# A minibinder for ribosomal RNA large subunit methyltransferase H

The target was ribosomal RNA large subunit methyltransferase H from Thermodesulfobacteriota.

Target sequence: MKFKFIWIGRTKSAYLSQGINDYVNRLKHYAQIEIKEIKPKNKSSEISTLKETQRLEKSLTTGEYHIALDEKGKLFSTEALAKFLAELPKRGHKTITFFIGGPFGLEPKFLRKVDFVLSLSPLTFTHEMARIILLEQLYRVLTIWQGEKYHK

Starting binder sequence: GKKKKKKKFKFGPDKIEEMLDALAKGKSGDKFLQIIILFLLNELIRQFPDEYAKQVEKFVNKVLKRLKKLGFPTSDKEEKKVKKELKELKKKNQ

The two are predicted to dock like this:
């Protein structure tokens, strides 16, 4: 199983960067982890979103399962998310790729191109907080999978 | 026109409760998880409509009490921020 994370720009908060690295290291005990940080080209809000969307679209890879984060996506409990993600390898998806937008979010056009749109919470976060929260949730998912494996 | 059916607010807090449960079972001292919880409490206080302010206050107090029972220090920067925002919420509820 491989998890890919594609998001816009580096994590600017040193504190969040430390937390992200900590969860990535935990996840690496269970899965292959790849992070792709797309360099922002422009600081104009409208132009930045369009160009970022085009670059995200170039990262859509045939055979991978593509999940975009958006506040309007489907909410799961951690247990329901664990069940949902566990079915994807059974369908032949060895790589699950998560997309996180920049400060202005993801374009609806891009959301229609992914396989699934996930919401982490009805609350709105900064894009950098969404990164650490997603990683924490995936860590919980993996611990549930391991607990079910050893608990039986 | 007719109002849309009112959303059932399960305080976006289902994630917060799941994270608390994970922290309680936890591979001890997961400080980033507690910080995430505190940050989410701050966003909860900021984002919910005033009509739910009493429910939010009750929930925030419940979570802070549970974090204290789990042995987390009250001097944490994020916890102080939560308490400050909670104090402002209490003024609105009066």
């Amino acid at each position: 199983m491989k998890f890919k994370f594609i998001w816009i720009g580096r994590t600017k908060s040193a504190y969040l960067s430390q937390g992200i690295n900590d969860y990535v290291n935990r996840l690496k005990h269970y899965a292959q982890i790849e992070i792709k940080e797309i360099k922002p080209k422009n600081k104009s809000s409208e132009i930045s979103t369009l160009k970022e969307t085009q670059r995200l679209e170039k990262s859509l890879t045939t055979g991978e399962y593509h999940i975009a984060l958006d506040e309007k996506g489907k909410l799961f409990s951690t247990e329901a998310l664990a069940k949902f993600l566990a079915e994807l390898p059974k369908r032949g998806h060895k790589t699950i790729t998560f997309f996180i937008g920049g400060p202005f979010g993801l374009e609806p056009k891009f959301l229609r191109k992914v396989d699934f749109v996930l919401s982490l919470s009805p609350l709105t976060f900064t894009h950098e907080m969404a990164r650490i929260i997603l990683l924490e949730q995936l860590y919980r998912v993996l611990t549930i999978w391991q607990g079910e494996k050893y608990h039986k | 026109g007719k109002k849309k059916k009112k959303k059932k607010f399960k305080f976006g807090p289902d994630k917060i409760e799941e994270m608390l449960d994970a922290l309680a079972k936890g591979k001890s001292g997961d400080k980033f998880l507690q910080i995430i919880i505190l940050f989410l409490l701050n966003e909860l206080i900021r984002q919910f409509p005033d009509e739910y302010a009493k429910q939010v206050e009750k929930f925030v107090n419940k979570v802070l009490k549970r974090l204290k029972k789990l042995g987390f220090p009250t001097s944490d920067k994020e916890e102080k921020k939560v308490k400050k925002e909670l104090k402002e919420l209490k003024k609105k509820n009066q």

Every structure and binding outcome here was computed, with no measured affinity behind it.

## Around the start of binder helix 2

The first mutant combined the binder replacements D30Q and F32R. D30, in a loop, had formed a salt bridge with target R26, while F32, in helix 2, had lain against target Y15, Q18, G19, D22 and Y23. Predicted binding was reduced, and the complex could not be modelled reliably. Losing a charge pair or putting arginine in an aromatic ring's place could each have been responsible.

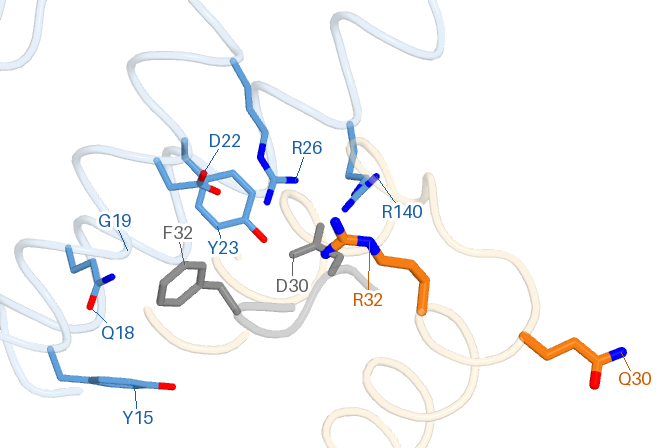
F32R and D30Q are laid onto the earlier design's pose near target Y15, Y23 and R26, with old side chains gray, new ones orange and target residues blue. Only one of the repeated predictions is pictured each time, with dashes for its possible hydrogen bonds; the description keeps to bonds found in a majority of the models.

Next came M19R and K27M. Binder M19, in helix 1, had touched target E136, and the loop residue K27 had no lasting partner. Predicted affinity was lower, with no dependable placement of the binder. Arginine might have paired with E136, but target R140 was also nearby and may have repelled it.

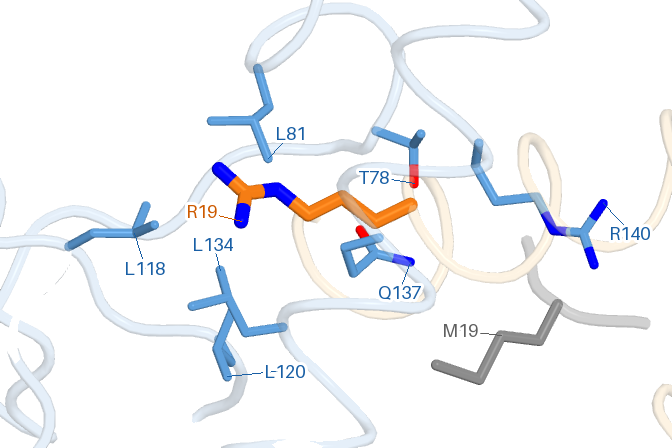
M19R is overlaid on the earlier pose near target T78, Q137 and R140.

K27Q with D30E changed the same uninvolved lysine and the aspartate paired with target R26. This mutant had reduced predicted binding and an uncertain position. Glutamate kept the negative charge, so perhaps side-chain length mattered, though K27Q could also have disturbed the loop.

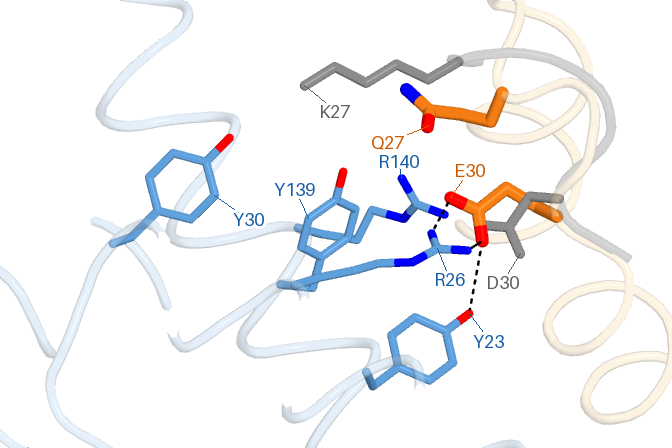
D30E and K27Q are shown with target Y23, R26 and R140.

D30N and L40I altered that salt-bridging aspartate and a helix 2 leucine resting on target F125. Predicted affinity fell below that of the starting design, still the running best, and no trustworthy arrangement emerged. Every mutant that changed D30 had now lost ground, suggesting that aspartate suited R26, although each carried another replacement.

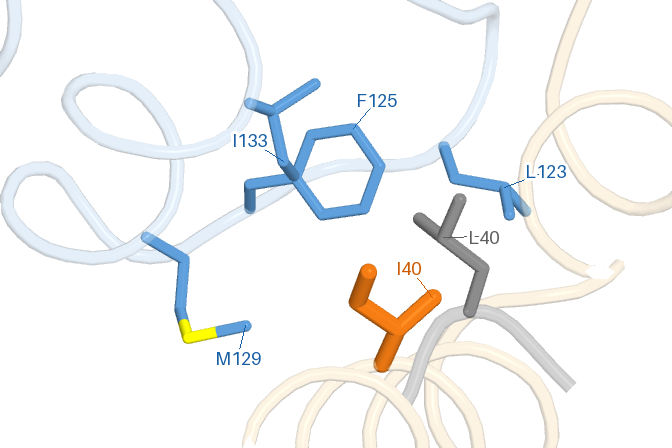
L40I is shown beside target L123, F125, M129 and I133.

F32L and E43K replaced the ring lying between target Y15 and Y23 and a helix 2 glutamate that grazed target L123 and T124. Predicted binding was reduced, and the model left the binder's position in doubt. Leucine offered less flat surface than phenylalanine, a plausible cost that could not be separated from the charge reversal at 43.

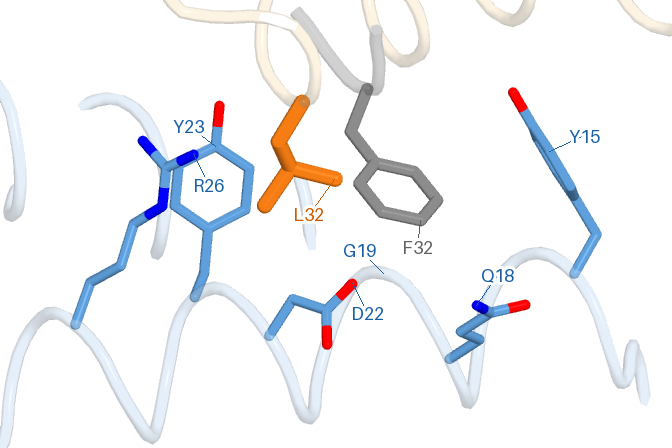
F32L is shown with target Y15, G19, D22 and Y23.

## Along helix 2 and its neighbors

The following mutant carried E18A and F39W. Binder E18, in helix 1, had touched target S77 and hydrogen-bonded to both the backbone and side chain of T78. F39, in helix 2, had rested on target M129. Predicted affinity was lower, again without a reliable complex. Alanine could not supply glutamate's hydrogen bonds, and tryptophan may have been too bulky at 39.

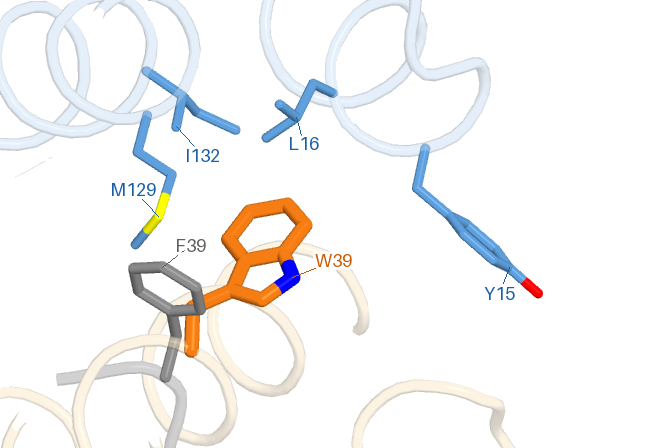
F39W is shown near target Y15, L16, M129 and I132.

F32W was then paired with L40I, changing the ring on the target's Y15 to Y23 stretch and the leucine on target F125. Predicted affinity was much higher, and this mutant became the running best. W32 and I40 kept their predecessors' partners, while the binder shifted and its E43 reached F125. Tryptophan's broader ring probably covered more of the surface over target G19, which had no side chain to obstruct it. Isoleucine may also have contributed, since neither replacement was tested alone.

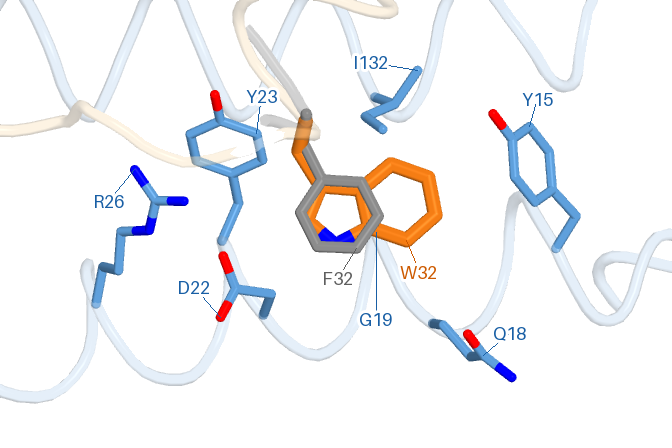
F32W is shown among target Y15, G19, Y23 and I132.

I35L and D76V affected a helix 2 residue and a loop residue, neither in steady contact with the target in the running best. Predicted binding was sharply reduced, and the binder could not be placed with confidence. The contacts offered no explanation.

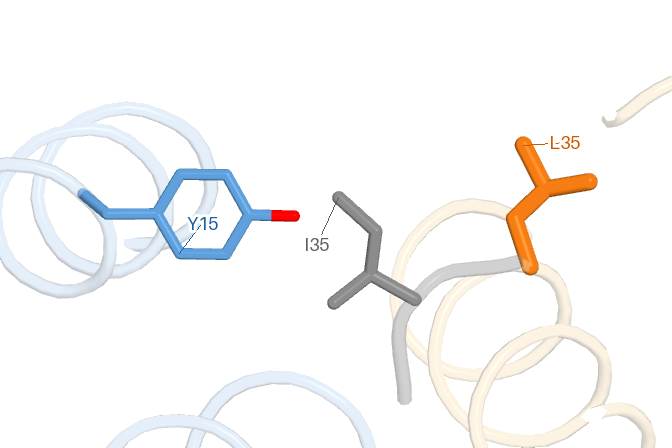
I35L is overlaid on the earlier pose beside target Y15.

I40V and E43L changed two binder residues that both leaned on target F125. The result was lower predicted affinity, although both new side chains still touched that ring. The shorter valine may have filled the space less well, or this position 43 may have suited a polar group better than leucine.

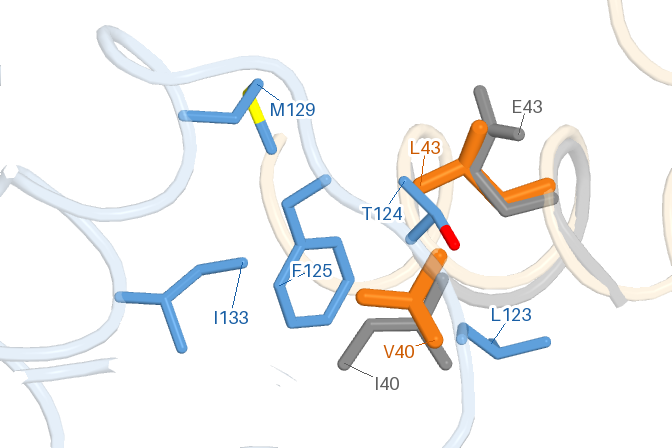
E43L and I40V are shown with target L123, F125 and I133.

Then came K8N and F39Y. Binder K8, in a loop, had no regular partner, and F39 had been touching target L16 and M129. Predicted binding improved, and both replacements entered the running best. N8 made no steady contact, but Y39 met target F125, M129 and I133 and hydrogen-bonded to the backbone of T126. As the binder shifted, its I36 and I40 reached target I133, and E43 left F125. The added hydroxyl probably anchored the ring within this hydrophobic patch, though a contribution from N8 remained possible.

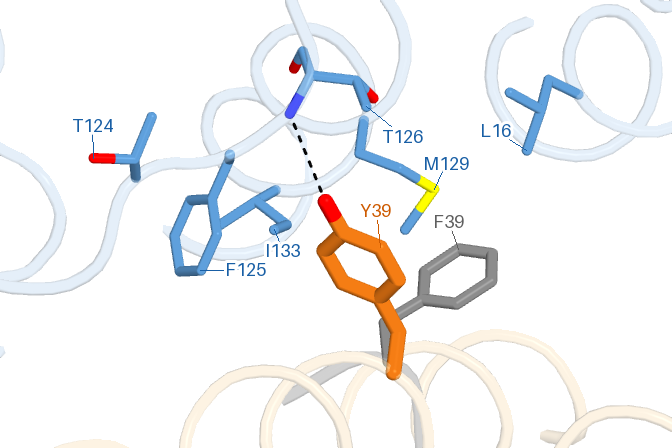
F39Y is shown with target F125, T126, M129 and I133.

## The central face of helices 1 and 2

M19S and W32T shortened two binder side chains. M19 had only brushed target I133, E136, Q137 and R140, whereas W32 had covered the Y15 to Y23 patch and reached I132. Predicted affinity dropped steeply. S19 skimmed E136 and R140, and T32 retained only G19 and Y23. The binder moved, losing the hydrogen bonds from its E18 to the target T78 backbone and from its L33 backbone to target Y23, along with A22's contact with target R140. Removing the broad ring was the likelier cause, given how much it had covered.

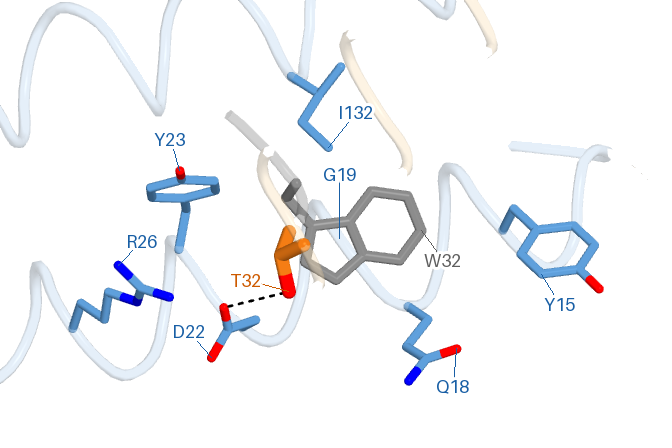
W32T is shown with target Y15, G19, Y23 and I132.

E43Q came with A53P. Binder E43 had been at the fringe of target L123 and T124, and A53, in helix 3, had no steady target contact. Predicted binding was greatly reduced. Q43 reached target F125, but binder I40 lost target I133. Proline lacks a backbone amide hydrogen and tends to disrupt helices, so it may have distorted the binder without touching the target.

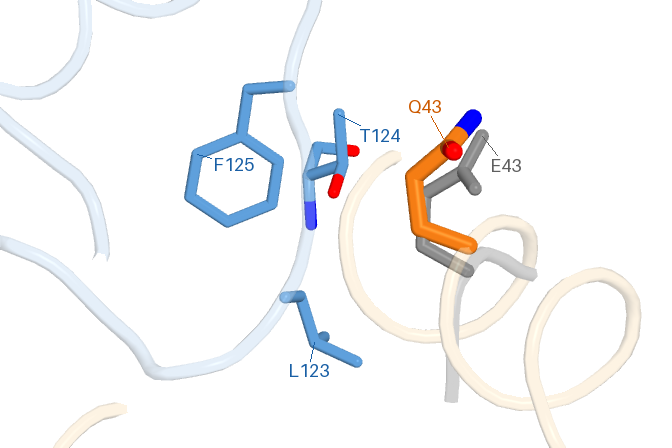
E43Q is shown beside target L123, T124 and F125.

K7E and Y39I changed a loop lysine with no lasting partner and the tyrosine that met target F125, M129 and I133 and bonded to the T126 backbone. Predicted affinity was far lower. E7 found no partner, and I39 kept only M129. The binder shifted, separating its E18 from the target T78 backbone, A22 from R140 and W32 from I132. Isoleucine had neither ring nor hydroxyl, which plausibly loosened the whole arrangement.

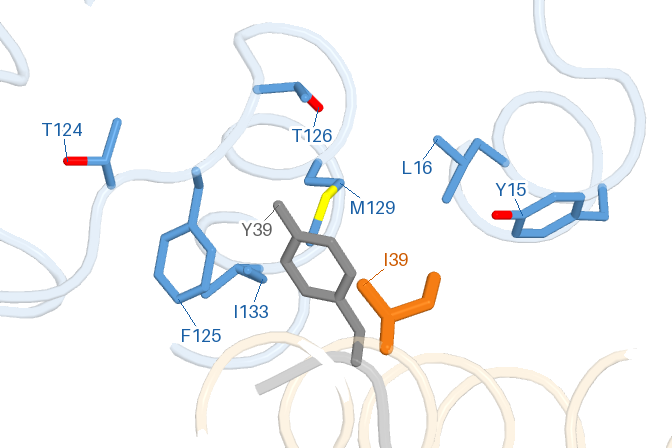
Y39I is shown with target F125, T126, M129 and I133.

M19E and I36V replaced the lightly engaged methionine near target E136 and a helix 2 isoleucine nestled against target Y23, I132, I133 and E136. This mutant showed a large reduction in predicted binding and had no dependable modelled position. Glutamate may have been repelled by E136, and valine may have left a gap at the center of the interface.

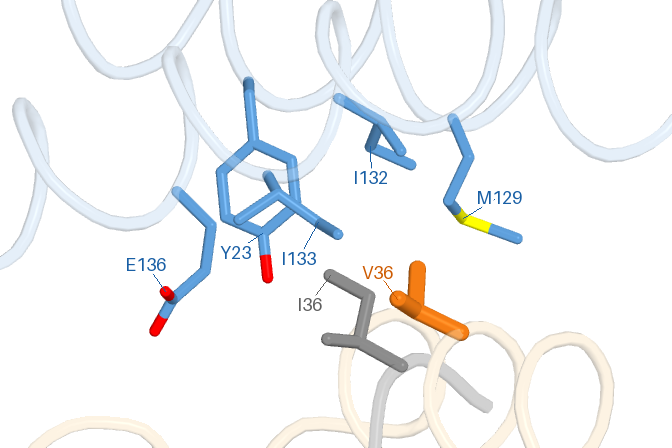
I36V is shown among target Y23, I132, I133 and E136.

K15R was combined with Y39F. Binder K15, in helix 1, had hydrogen-bonded to target Q137 and the F76 backbone, and Y39 to the target T126 backbone. Predicted affinity was much lower. R15 formed a salt bridge with target E136 but sat close to the like charge of R140, while F39 lay against target Y15, L16 and M129. Binder E43 gained target F125 and M129, yet E18, A22 and W32 lost the same contacts as in the Y39I mutant. That shared pattern suggested that the hydroxyl helped hold the binder in register, although arginine also gave up K15's hydrogen bonds.

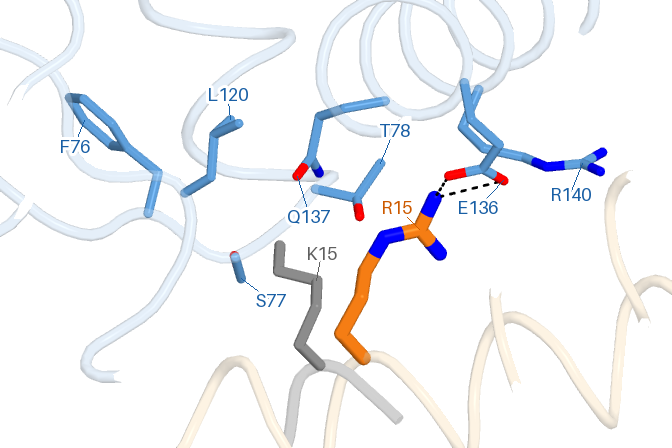
K15R is shown with target F76, E136, Q137 and R140.

## Beside the target's P122 to F125 loop

K2R and E43Y changed a binder loop lysine with no steady contact and the glutamate skirting target L123 and T124. Predicted binding was strongly reduced, and the complex became uncertain. Tyrosine may have crowded the target loop, but there were no reliable contacts to confirm it.

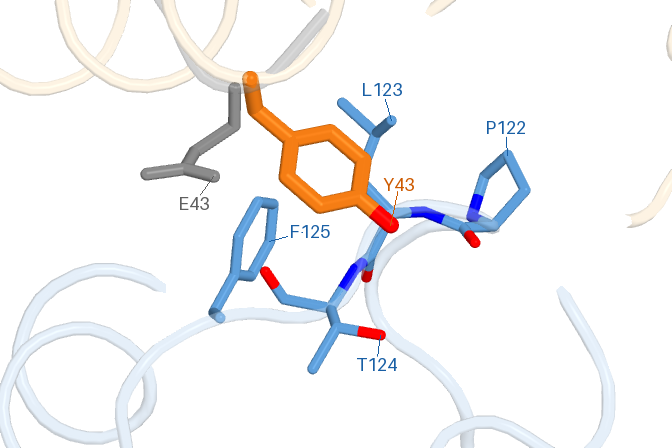
E43Y is overlaid on the earlier pose near target P122, L123, T124 and F125.

I36V was next paired with F48Y. Binder I36 had sat among target Y23, I132, I133 and E136, and the loop residue F48 had touched target L123. Predicted affinity was far lower, with no convincing placement. Both mutants containing V36 had now fared badly with different companions, which pointed toward a need for isoleucine's extra carbon without clearing F48Y.

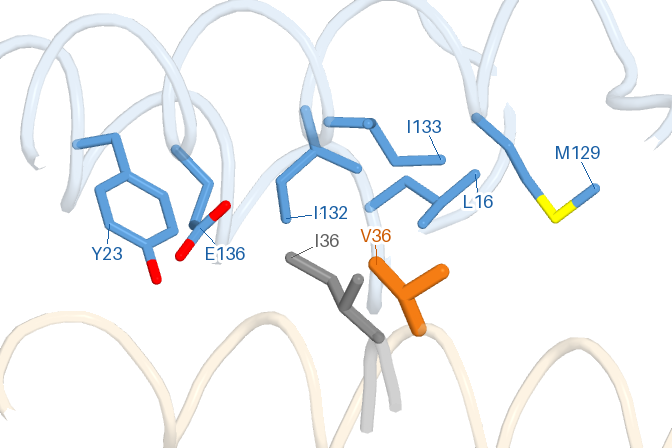
I36V is shown with target Y23, M129, I132 and I133.

G12V was joined to E43Q. Binder G12, in helix 1, had just grazed target P122, and E43 had lightly touched target L123 and T124. Predicted binding improved, making this the running best. V12 rested on target P122 and L123, and Q43 on F125. Binder F11 gained target S121, while L44 lost L123. Valine probably supplied hydrophobic surface that glycine lacked. Q43's presence here also suggested that proline had caused the earlier loss with A53P, though its own benefit was not isolated.

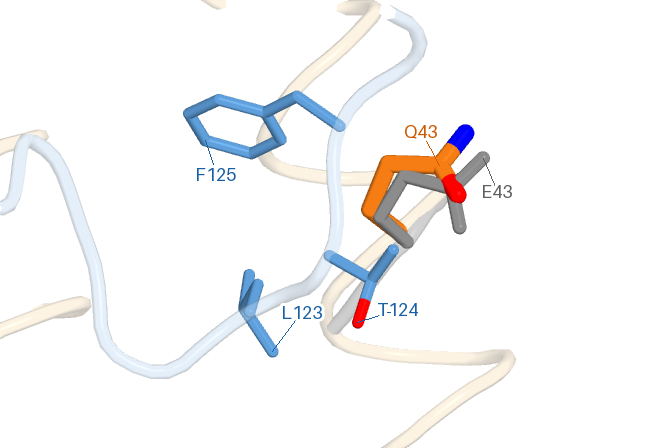
E43Q is shown with target L123, T124 and F125.

## The whole interface

That last mutant was the best overall. It carried K8N, G12V, F32W, F39Y, L40I and E43Q, with a confidently modelled interface and much higher predicted affinity than the start.

Final binder sequence: GKKKKKKNFKFVPDKIEEMLDALAKGKSGDKWLQIIILYILNQLIRQFPDEYAKQVEKFVNKVLKRLKKLGFPTSDKEEKKVKKELKELKKKNQ

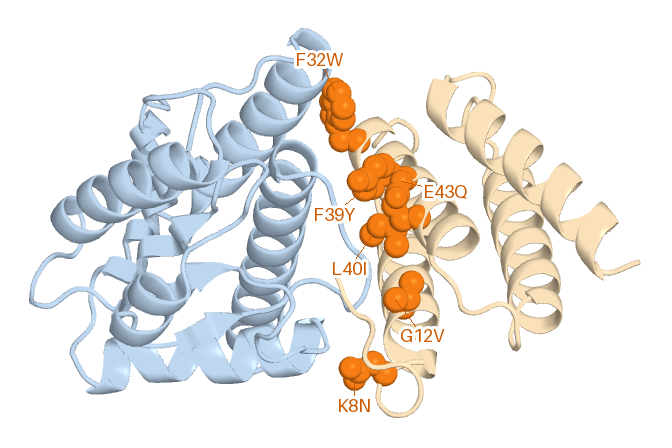
The final complex is shown with the target pale blue, the binder pale orange and the side chains that differ from the start as orange spheres.

Because replacements came in pairs, the preferences at single positions remained inferences. Along binder helix 2, the predictions favored a broad aromatic at 32, with tryptophan covering target G19 between Y15 and Y23. They favored isoleucines at 36 and 40 against the target's I132, I133 and F125 patch, and tyrosine at 39, where a ring could meet that patch while its hydroxyl reached the T126 backbone.

Around this core, the favored design set binder F11 and a compact hydrophobic V12 against the target's P122 loop, with neutral Q43 on F125. Its polar anchors were binder K15 to target F76 and Q137, E18 to T78 and R140, D30 to R26, and Q47 to the T124 backbone.

The predictions argued against smaller or nonaromatic residues at binder position 32, valine at 36 or 40, and any tested substitute for tyrosine at 39. They also disfavored mutants that changed K15, E18 or D30, put a charge at 19, placed lysine, leucine or tyrosine at 43, or introduced proline into helix 3.